A binder for the very short patch repair endonuclease of Stenotrophomonas faced a mixed chemical problem. The site, built from helices and loops, placed aliphatic and aromatic side chains among many arginines and lysines. Covering the nonpolar surface therefore meant accommodating positive charges and polar groups that would otherwise be satisfied by water. All structures and changes in binding described here were computed, and none was measured.

The target sequence was: MIDRLTEAQRSLNMRRIRGIDTLPELILRRALHSLGLRYAVNKRDLPGSPDIALSRFKTVVFVHGCFWHGHACYRAKIPSTRTEFWTNKIQANQARDARVEHALRELHWRIIVVWECSLQGRTKLGAQNVANACFEFVNRNYPDRLEIAGQQSP

The starting binder, an 89-residue protein with three helices, was: MSEEEKEEYIKEMREFIELLLERVKELQEKAKKVKVPKETIEDLKKMEEELKEFEKYLNEEYAYILNDILKELDKILEEILEIFKKLKQ

This is the structural model for those sequences.
């Protein structure tokens, strides 16, 4: 019974890798690796199971989908049907994000949030530029939070 | 992604949601037989409601949010597994 769920999950994730891409996380991870940064992925023993954990620097990186996490950008269009449901869901996601960040700060982790629009689409900064910003951040002592969004234009 | 690949992705997501709903219903029944925290009962009901809503958006019109839905389904599965583990003890 549980094994059927896990098997179905794996099948969907393999299709996602091949067809509908979560490319932003993979692009960023490759760029961080090229800079010599070691990391763990989907670290489940931390609040929020961060996409990337740079343990040497006590820093986590979240790669946020702009729609799902309610970013104020062109990629965050709410569906025209059931708008209240989606608005409530996105607001709940944002509240969860805040609680996760608070819990991580209580554990003395520094936080980087990378919005999908910085890695994909017409506002992308480029993977190396985002990775370089992460690298510079982990080599500083302040601030404890970095947020990277796509290039602002009209 | 070809139209065929997209249709198969949607079909698999629907099947995954149905499996998750089946497990949530099993946990709800088990929760009637043993003492569980009130929060667990509320979490199970929320999961059921969200899964039913997500199922309505498994079509090509909403293709732009399917990966986001899948990420949330992964989180729901993890919560289900944690609840199973707690009830097994």
């Amino acid at each position: 019974m549980i094994d059927r769920l896990t098997e179905a999950q794996r099948s969907l994730n393999m299709r996602r890798i091949r067809g509908i891409d979560t490319l932003p996380e993979l692009i960023l991870r490759r760029a961080l690796h090229s800079l010599g940064l070691r990391y763990a992925v989907n670290k489940r023993d931390l609040p929020g199971s961060p996409d990337i954990a740079l343990s040497r620097f006590k820093t986590v990186v979240f790669v946020h989908g702009c729609f799902w996490h309610g970013h104020a950008c062109y990629r965050a269009k709410i569906p025209s049907t059931r708008t209240e449901f989606w608005t409530n869901k996105i607001q709940a996601n944002q509240a969860r994000d805040a609680r996760v960040e608070h819990a991580l700060r209580e554990l003395h982790w520094r936080i980087i949030v990378v919005w999908e629009c910085s890695l994909q689409g017409r506002t992308k900064l480029g993977a190396q530029n985002v990775a370089n910003a992460c690298f510079e951040f982990v080599n500083r002592n302040y601030p404890d939070r970095l947020e990277i969004a796509g290039q602002q234009s009209p | 992604m070809s139209e065929e690949e997209k249709e198969e992705y949607i079909k698999e997501m629907r099947e995954f949601i149905e499996l998750l709903l089946e497990r949530v219903k099993e946990l709800q029944e088990k929760a009637k037989k043993v003492k569980v925290p009130k929060e667990t009962i509320e979490d199970l009901k929320k999961m059921e409601e969200e899964l039913k809503e997500f199922e309505k958006y498994l079509n090509e019109e909403y293709a732009y949010i399917l990966n986001d839905i899948l990420k949330e389904l992964d989180k729901i599965l993890e919560e289900i597994l944690e609840i199973f583990k707690k009830l097994k003890q």

Each variant was made from the incumbent, the best design up to that point, and compared with it.

The first variant combined Tyr57→Glu in helix 2 with Asp68→Met and Glu78→Trp in helix 3, and was disfavored by the calculation. The binder's Tyr57 had hydrogen-bonded to the target's Trp86 and Thr81 backbone, while Asp68 had rested against the target's Trp68 and Glu78 had paired with its Arg44. No reliable pose emerged, so the responsible loss could not be identified.

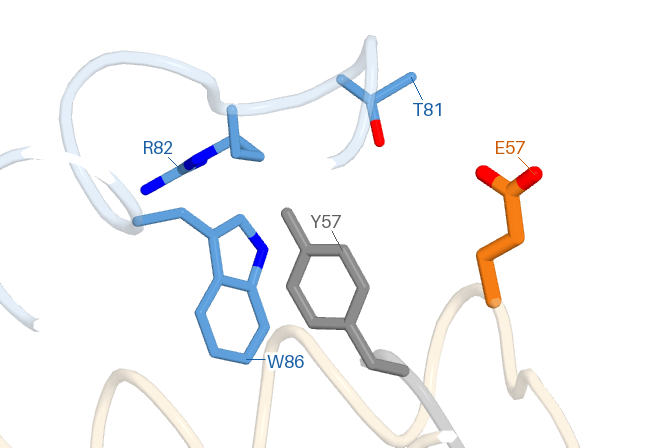
Tyr57→Glu overlaid on the incumbent's pose, with the old side chain gray, the new one orange and target Thr81, Arg82 and Trp86 blue. Throughout, dashed lines are the polar contacts of just the one model drawn; the text follows the consensus of the predictions, so the two can differ.

Tyr9→Phe in helix 1, with Ile65→Val and Glu72→Arg in helix 3, was predicted to be harmful. The original residues had met the target at Leu12 and Arg15, at Phe67 and Trp86, and at Trp68 and Lys89, respectively. Reversing the charge opposite Lys89 plausibly replaced a salt bridge with repulsion, but the binding geometry was too uncertain to confirm this.

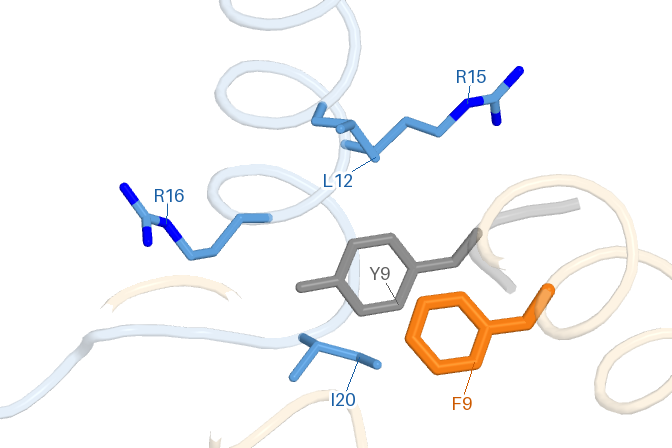
Tyr9→Phe overlaid on the incumbent's pose near target Leu12, Arg15 and Arg16.

Predicted affinity was lower with Glu50→Gln in helix 2 and Tyr64→Val in helix 3. The amide gave up the charge that had paired with the target's Lys89, and valine replaced a ring that only grazed the target's Lys77–Pro79 loop. Either could have mattered, and again the binder could not be placed reliably.

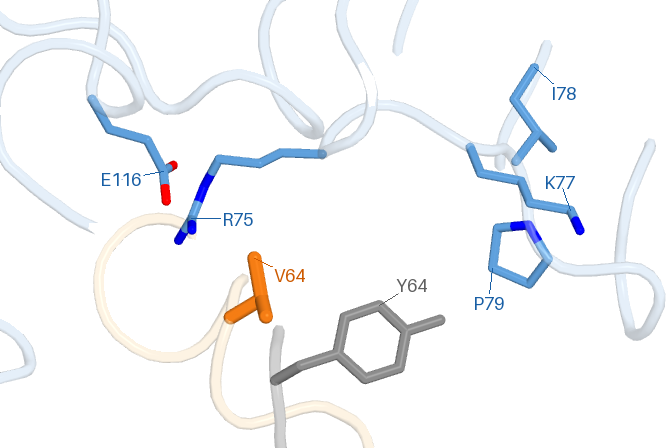
Tyr64→Val near target Lys77, Ile78 and Pro79.

Tyr62→His, in the loop between helices 2 and 3, was favored by the calculation. Tyrosine had lain against the target's Pro79 and hydrogen-bonded to its Thr81, whereas histidine made no lasting contact. The binder's Tyr57 also lost its hydrogen bonds, although Glu53 and Lys56 settled against the target's Arg82, and Tyr64 against its Phe67. The benefit may thus have come from a reseating of nearby residues. This variant became the incumbent.

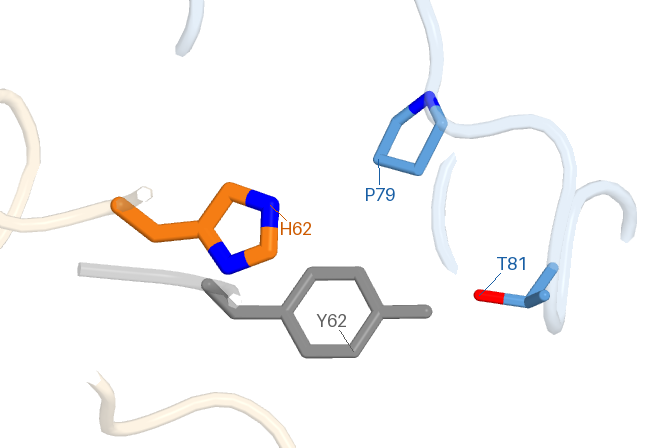
Tyr62→His beside target Pro79 and Thr81.

Phe16→Tyr in helix 1 was predicted to be very harmful. The phenyl ring had nestled against the target's Leu5, Gln9 and Leu12. An added hydroxyl needs room and a polar partner, which this particular arrangement may not have offered, but there was no dependable pose to inspect.

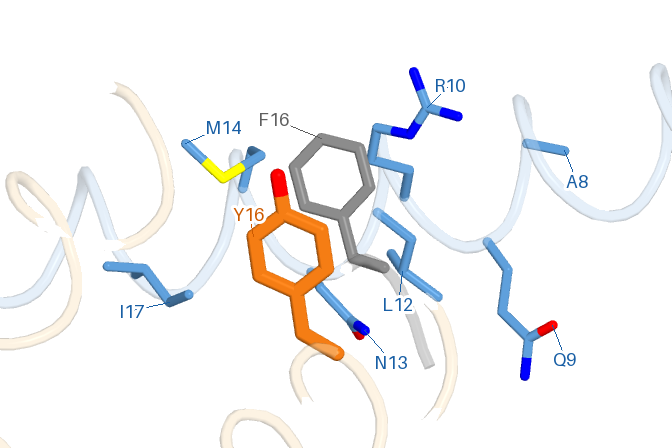
Phe16→Tyr near target Ala8, Gln9, Leu12 and Asn13.

With Tyr9→Ile, Tyr57→Ser and Leu66→Phe, one in each helix, predicted affinity was higher. Isoleucine gave up the tyrosine's packing on the target's Leu12 and only brushed its Arg15. Serine restored a hydrogen bond to the target's Trp86, a suitable partner for a small hydroxyl, while position 66 stayed clear of the target. The binder's His62 now reached the target's Pro79 and Thr81. The contributions could not be separated, and all three substitutions were carried forward.

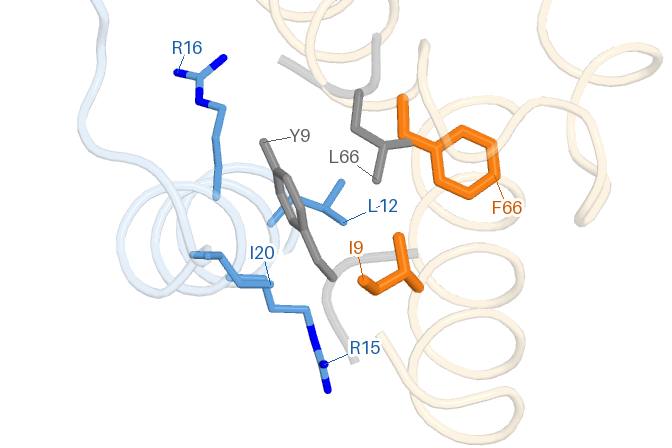
Tyr9→Ile and Leu66→Phe, with target Leu12, Arg15 and Arg16.

Phe16→Tyr, paired with Leu70→Val in helix 3, was disfavored by the calculation. The ring kept the target's Leu5, Ala8 and Gln9 but left Leu12. Position 70 moved from the target's Leu12 and Arg16 to its Met14, Ile17 and Arg18, and the binder's salt bridges to Arg15 gave way to one between Glu5 and the target's Arg16. This exchange of partners did not by itself explain the decline.

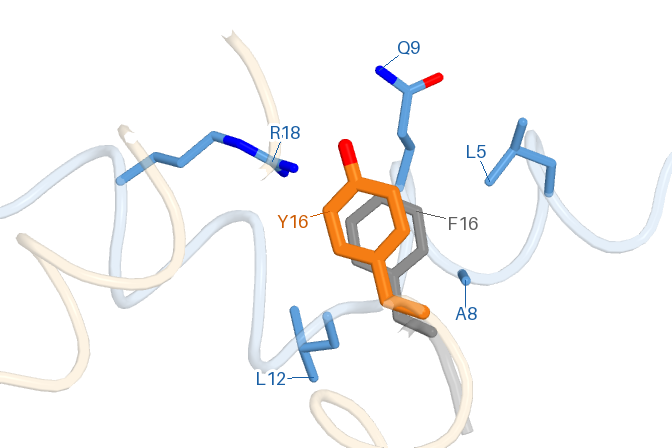
Phe16→Tyr among target Leu5, Ala8, Gln9, Leu12 and Arg18.

Combining Phe16→Tyr with Asn67→Glu in helix 3 also gave lower predicted affinity. Here the ring retained the target's Leu12 but lost Ala8, and position 67 lost its glancing contact with the target's Arg16. A new salt bridge from the binder's Lys71 to the target's Glu116 apparently did not compensate.

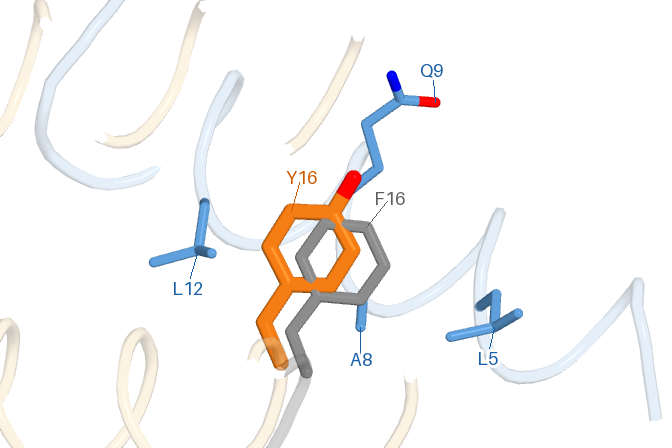
Phe16→Tyr beside target Leu5, Ala8, Gln9 and Leu12.

Phe16→Tyr together with Phe84→Glu, late in helix 3, was predicted to be helpful. Tyrosine lay on the target's Leu5, Ala8 and Gln9, while glutamate abandoned the phenylalanine's contact with its Ile2. The binder's salt bridges to Arg15 disappeared, but Glu5 paired with the target's Arg16, Ile9 reached its Ile17 and Glu12 hydrogen-bonded to its Asn13. Releasing Ile2 may have helped this arrangement settle, although Glu84 was never tested alone. Both substitutions entered the incumbent.

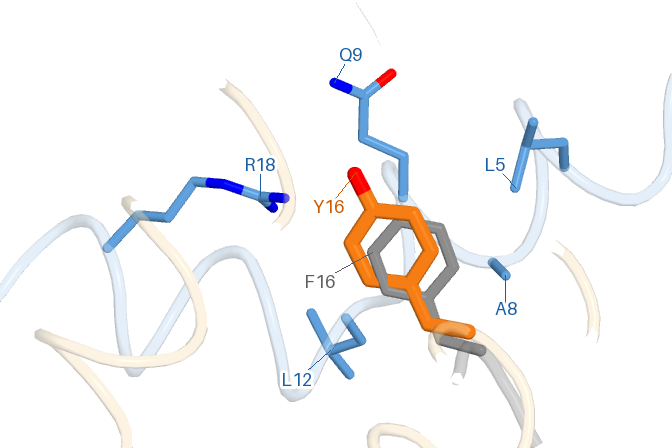
Phe16→Tyr with target Leu5, Ala8, Gln9, Leu12 and Arg18.

Glu5→Lys in helix 1 with Leu70→Val was predicted to be harmless, but brought no gain. Lysine turned the salt bridge with the target's Arg16 into an encounter of like charges, while valine preserved the leucine's contacts with its Met14, Ile17 and Arg18. Solvent exposure may have softened the charge reversal. Neither substitution was kept.

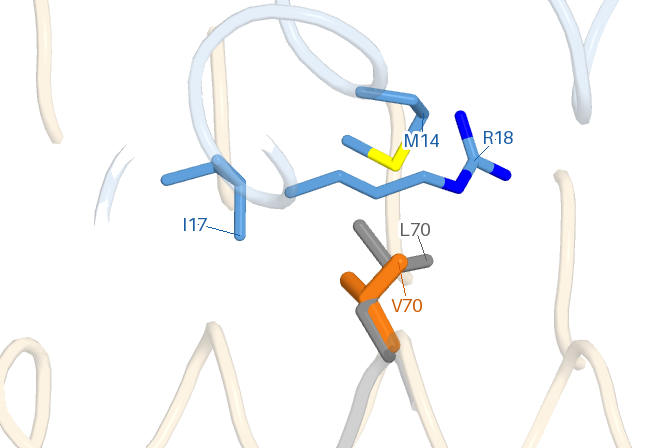
Leu70→Val against target Met14, Ile17 and Arg18.

Leu87→Met, near the end of helix 3, left predicted affinity essentially unchanged. Neither side chain engaged the target, consistent with an indifferent position, and leucine stayed.

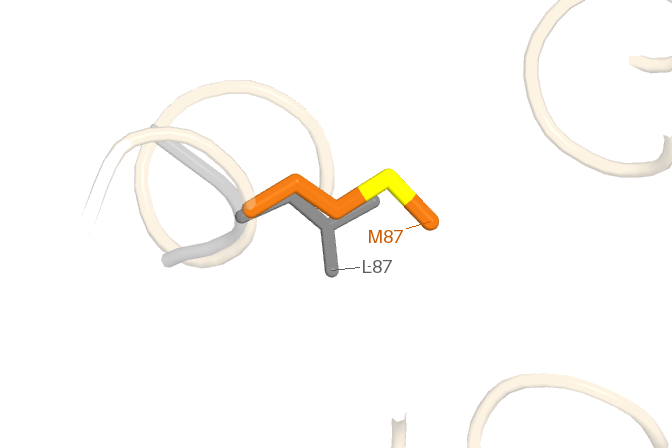
Leu87→Met, with no target residue close enough to be drawn.

Glu5→Lys, Leu70→Val and Leu87→Met together were strongly disfavored by the calculation. No credible pose remained. Repulsion from the target's Arg16 and a smaller side chain against its Met14 and Ile17 may have left little margin, but the contacts did not explain why adding a remote methionine mattered. Changes tolerated separately were not tolerated together.

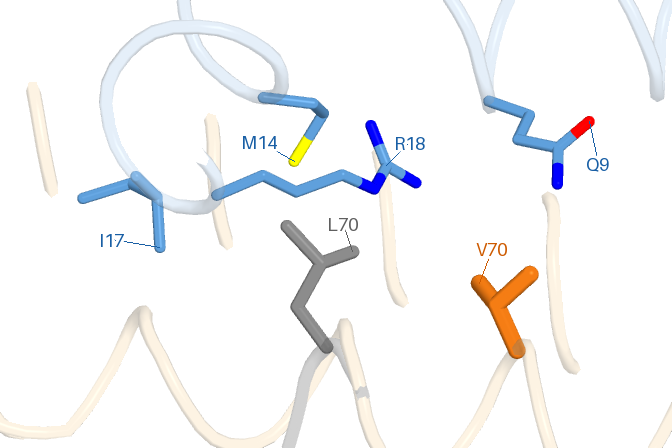
Leu70→Val overlaid on the incumbent's pose near target Met14, Ile17 and Arg18.

Ile9→Val with Glu61→Met, in the binder's loop, was predicted to be harmful. Valine kept the contacts with the target's Asn13 and Ile17, and position 61 went from skimming its Ser80 to lying against its Trp86. However, the binder's His62 lost its hold on the target's Pro79 and Ser80, with Glu60 bonding to Ser80 instead. This loop rearrangement was a plausible cost.

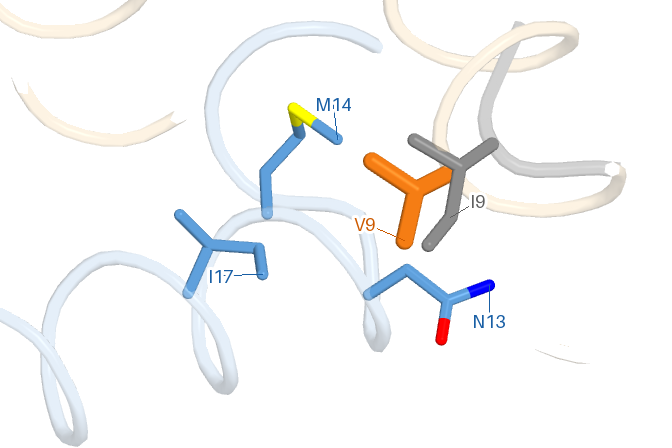
Ile9→Val near target Asn13, Met14 and Ile17.

The calculation was indifferent to Glu22→Val in helix 1. Glutamate had scarcely reached the target's Arg4, and valine made no persistent contact. The binder's Glu15 paired with that arginine, perhaps offsetting a lost hydrogen bond from Asp74 to the target's Gln9. The incumbent stood.

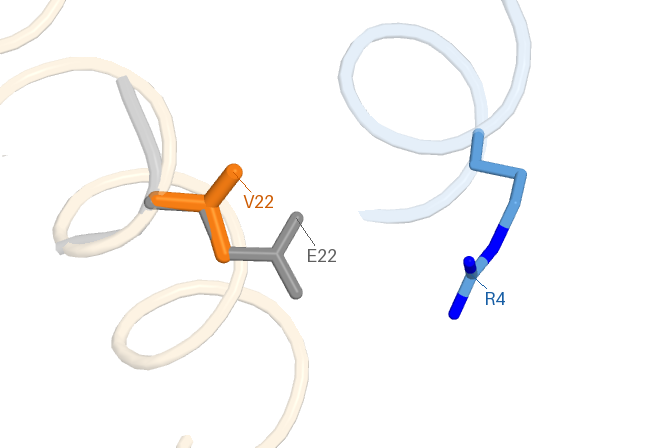
Glu22→Val near target Arg4.

Predicted affinity fell with the reversions His62→Tyr and Phe66→Leu. Tyrosine retained the contacts with the target's Pro79 and Ser80 and traded packing on Thr81 for a hydrogen bond to its backbone. Position 66 still only grazed the target's Ile17, and the binder's Glu5 lost its salt bridge to Arg16. The result agreed with the earlier preference for histidine, though local contacts did not explain it and Leu66 could have contributed.

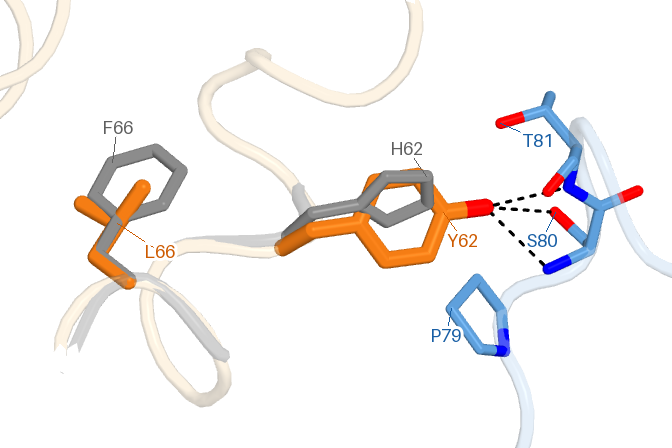
His62→Tyr and Phe66→Leu, with target Pro79, Ser80 and Thr81.

Leu19→His in helix 1 was predicted to be harmless and was not retained. Leucine had covered the target's Arg4 and Leu5; histidine stayed against Arg4 and hydrogen-bonded to its backbone but left Leu5, as did the binder's Leu20. A polar gain seemed to balance a nonpolar loss.

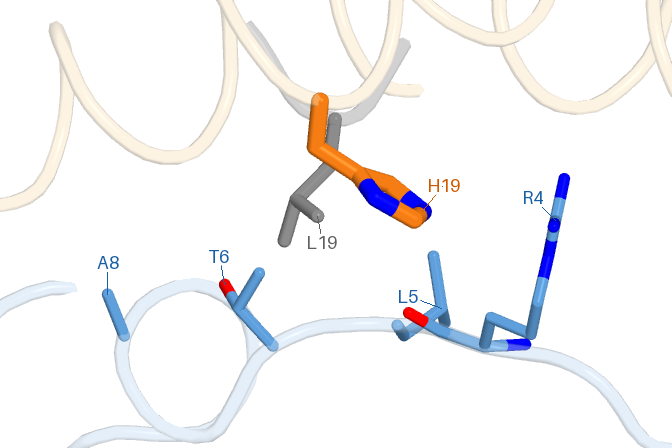
Leu19→His beside target Arg4 and Leu5.

Glu61→Gln in the loop, with Ile69→Met and Asp74→Glu in helix 3, gave much lower predicted affinity. Glutamine remained peripheral, and methionine added the target's Trp68 to the isoleucine's contact with Trp86. The longer acid at position 74, however, lost the salt bridge to the target's Arg18 and moved its hydrogen bond from Gln9 to Asn13. The whole binder shifted, losing contacts from helix 1 to the target's Ser11, Arg16 and Ile17. Longer side chains may have upset the fit, but no single substitution could be blamed.

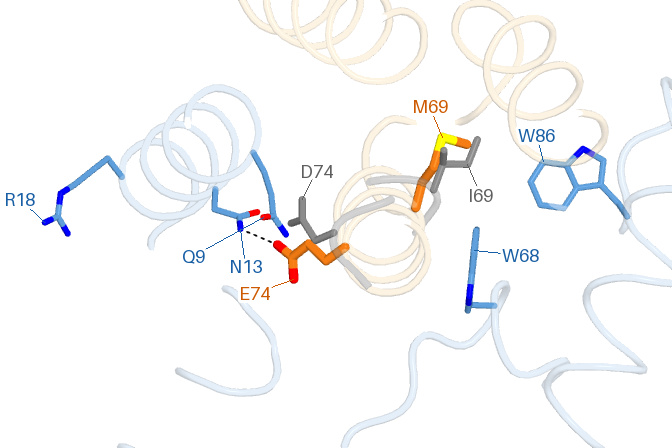
Asp74→Glu and Ile69→Met near target Gln9, Asn13, Arg18, Trp68 and Trp86.

The best design overall carried Tyr9→Ile, Phe16→Tyr, Tyr57→Ser, Tyr62→His, Leu66→Phe and Phe84→Glu. It was strongly favored over the start by the calculation, and its interface was modelled with confidence.

Its sequence was: MSEEEKEEIIKEMREYIELLLERVKELQEKAKKVKVPKETIEDLKKMEEELKEFEKSLNEEHAYIFNDILKELDKILEEILEIEKKLKQ

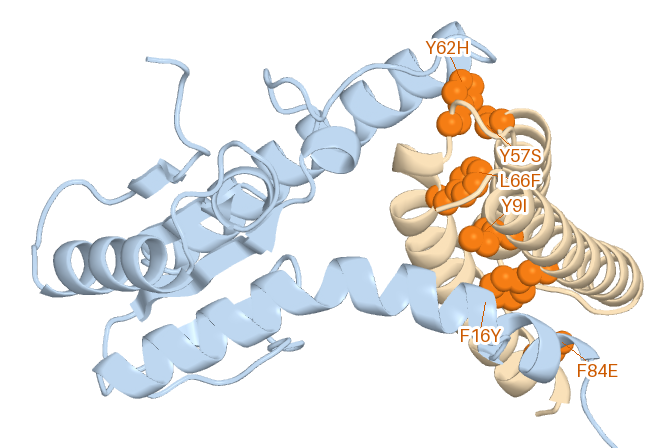
The final complex, with the target pale blue, the binder pale orange and the side chains that differ from the start as orange spheres.

The predictions favored a binder that covered two nonpolar regions. On the target's early helical stretch, binder residues Tyr16, Leu19, Leu20 and Leu77 gathered around Leu5, while Ile9, Met13 and Leu70 covered Met14 and Ile17. The target's aromatic cluster of Phe67, Trp68, Phe85 and Trp86 was met by the binder's Phe54, Ile65 and Ile69, with a small hydroxyl at position 57 bonding to Trp86. Histidine was preferred to tyrosine at position 62, opposite the target's Pro79–Thr81 loop.

Around these regions, the favored design answered positive charge with acids: Glu50 and Glu72 for the target's Lys89, Glu53 for its Arg82, the short Asp74 for its Arg18, and the more dispensable Glu5 for its Arg16. The predictions argued for avoiding combinations that removed the acids facing Lys89 or lengthened residues 69 and 74, and for not assuming that neutral changes could be stacked. They favored tyrosine at position 16 only in the design that also carried Glu84.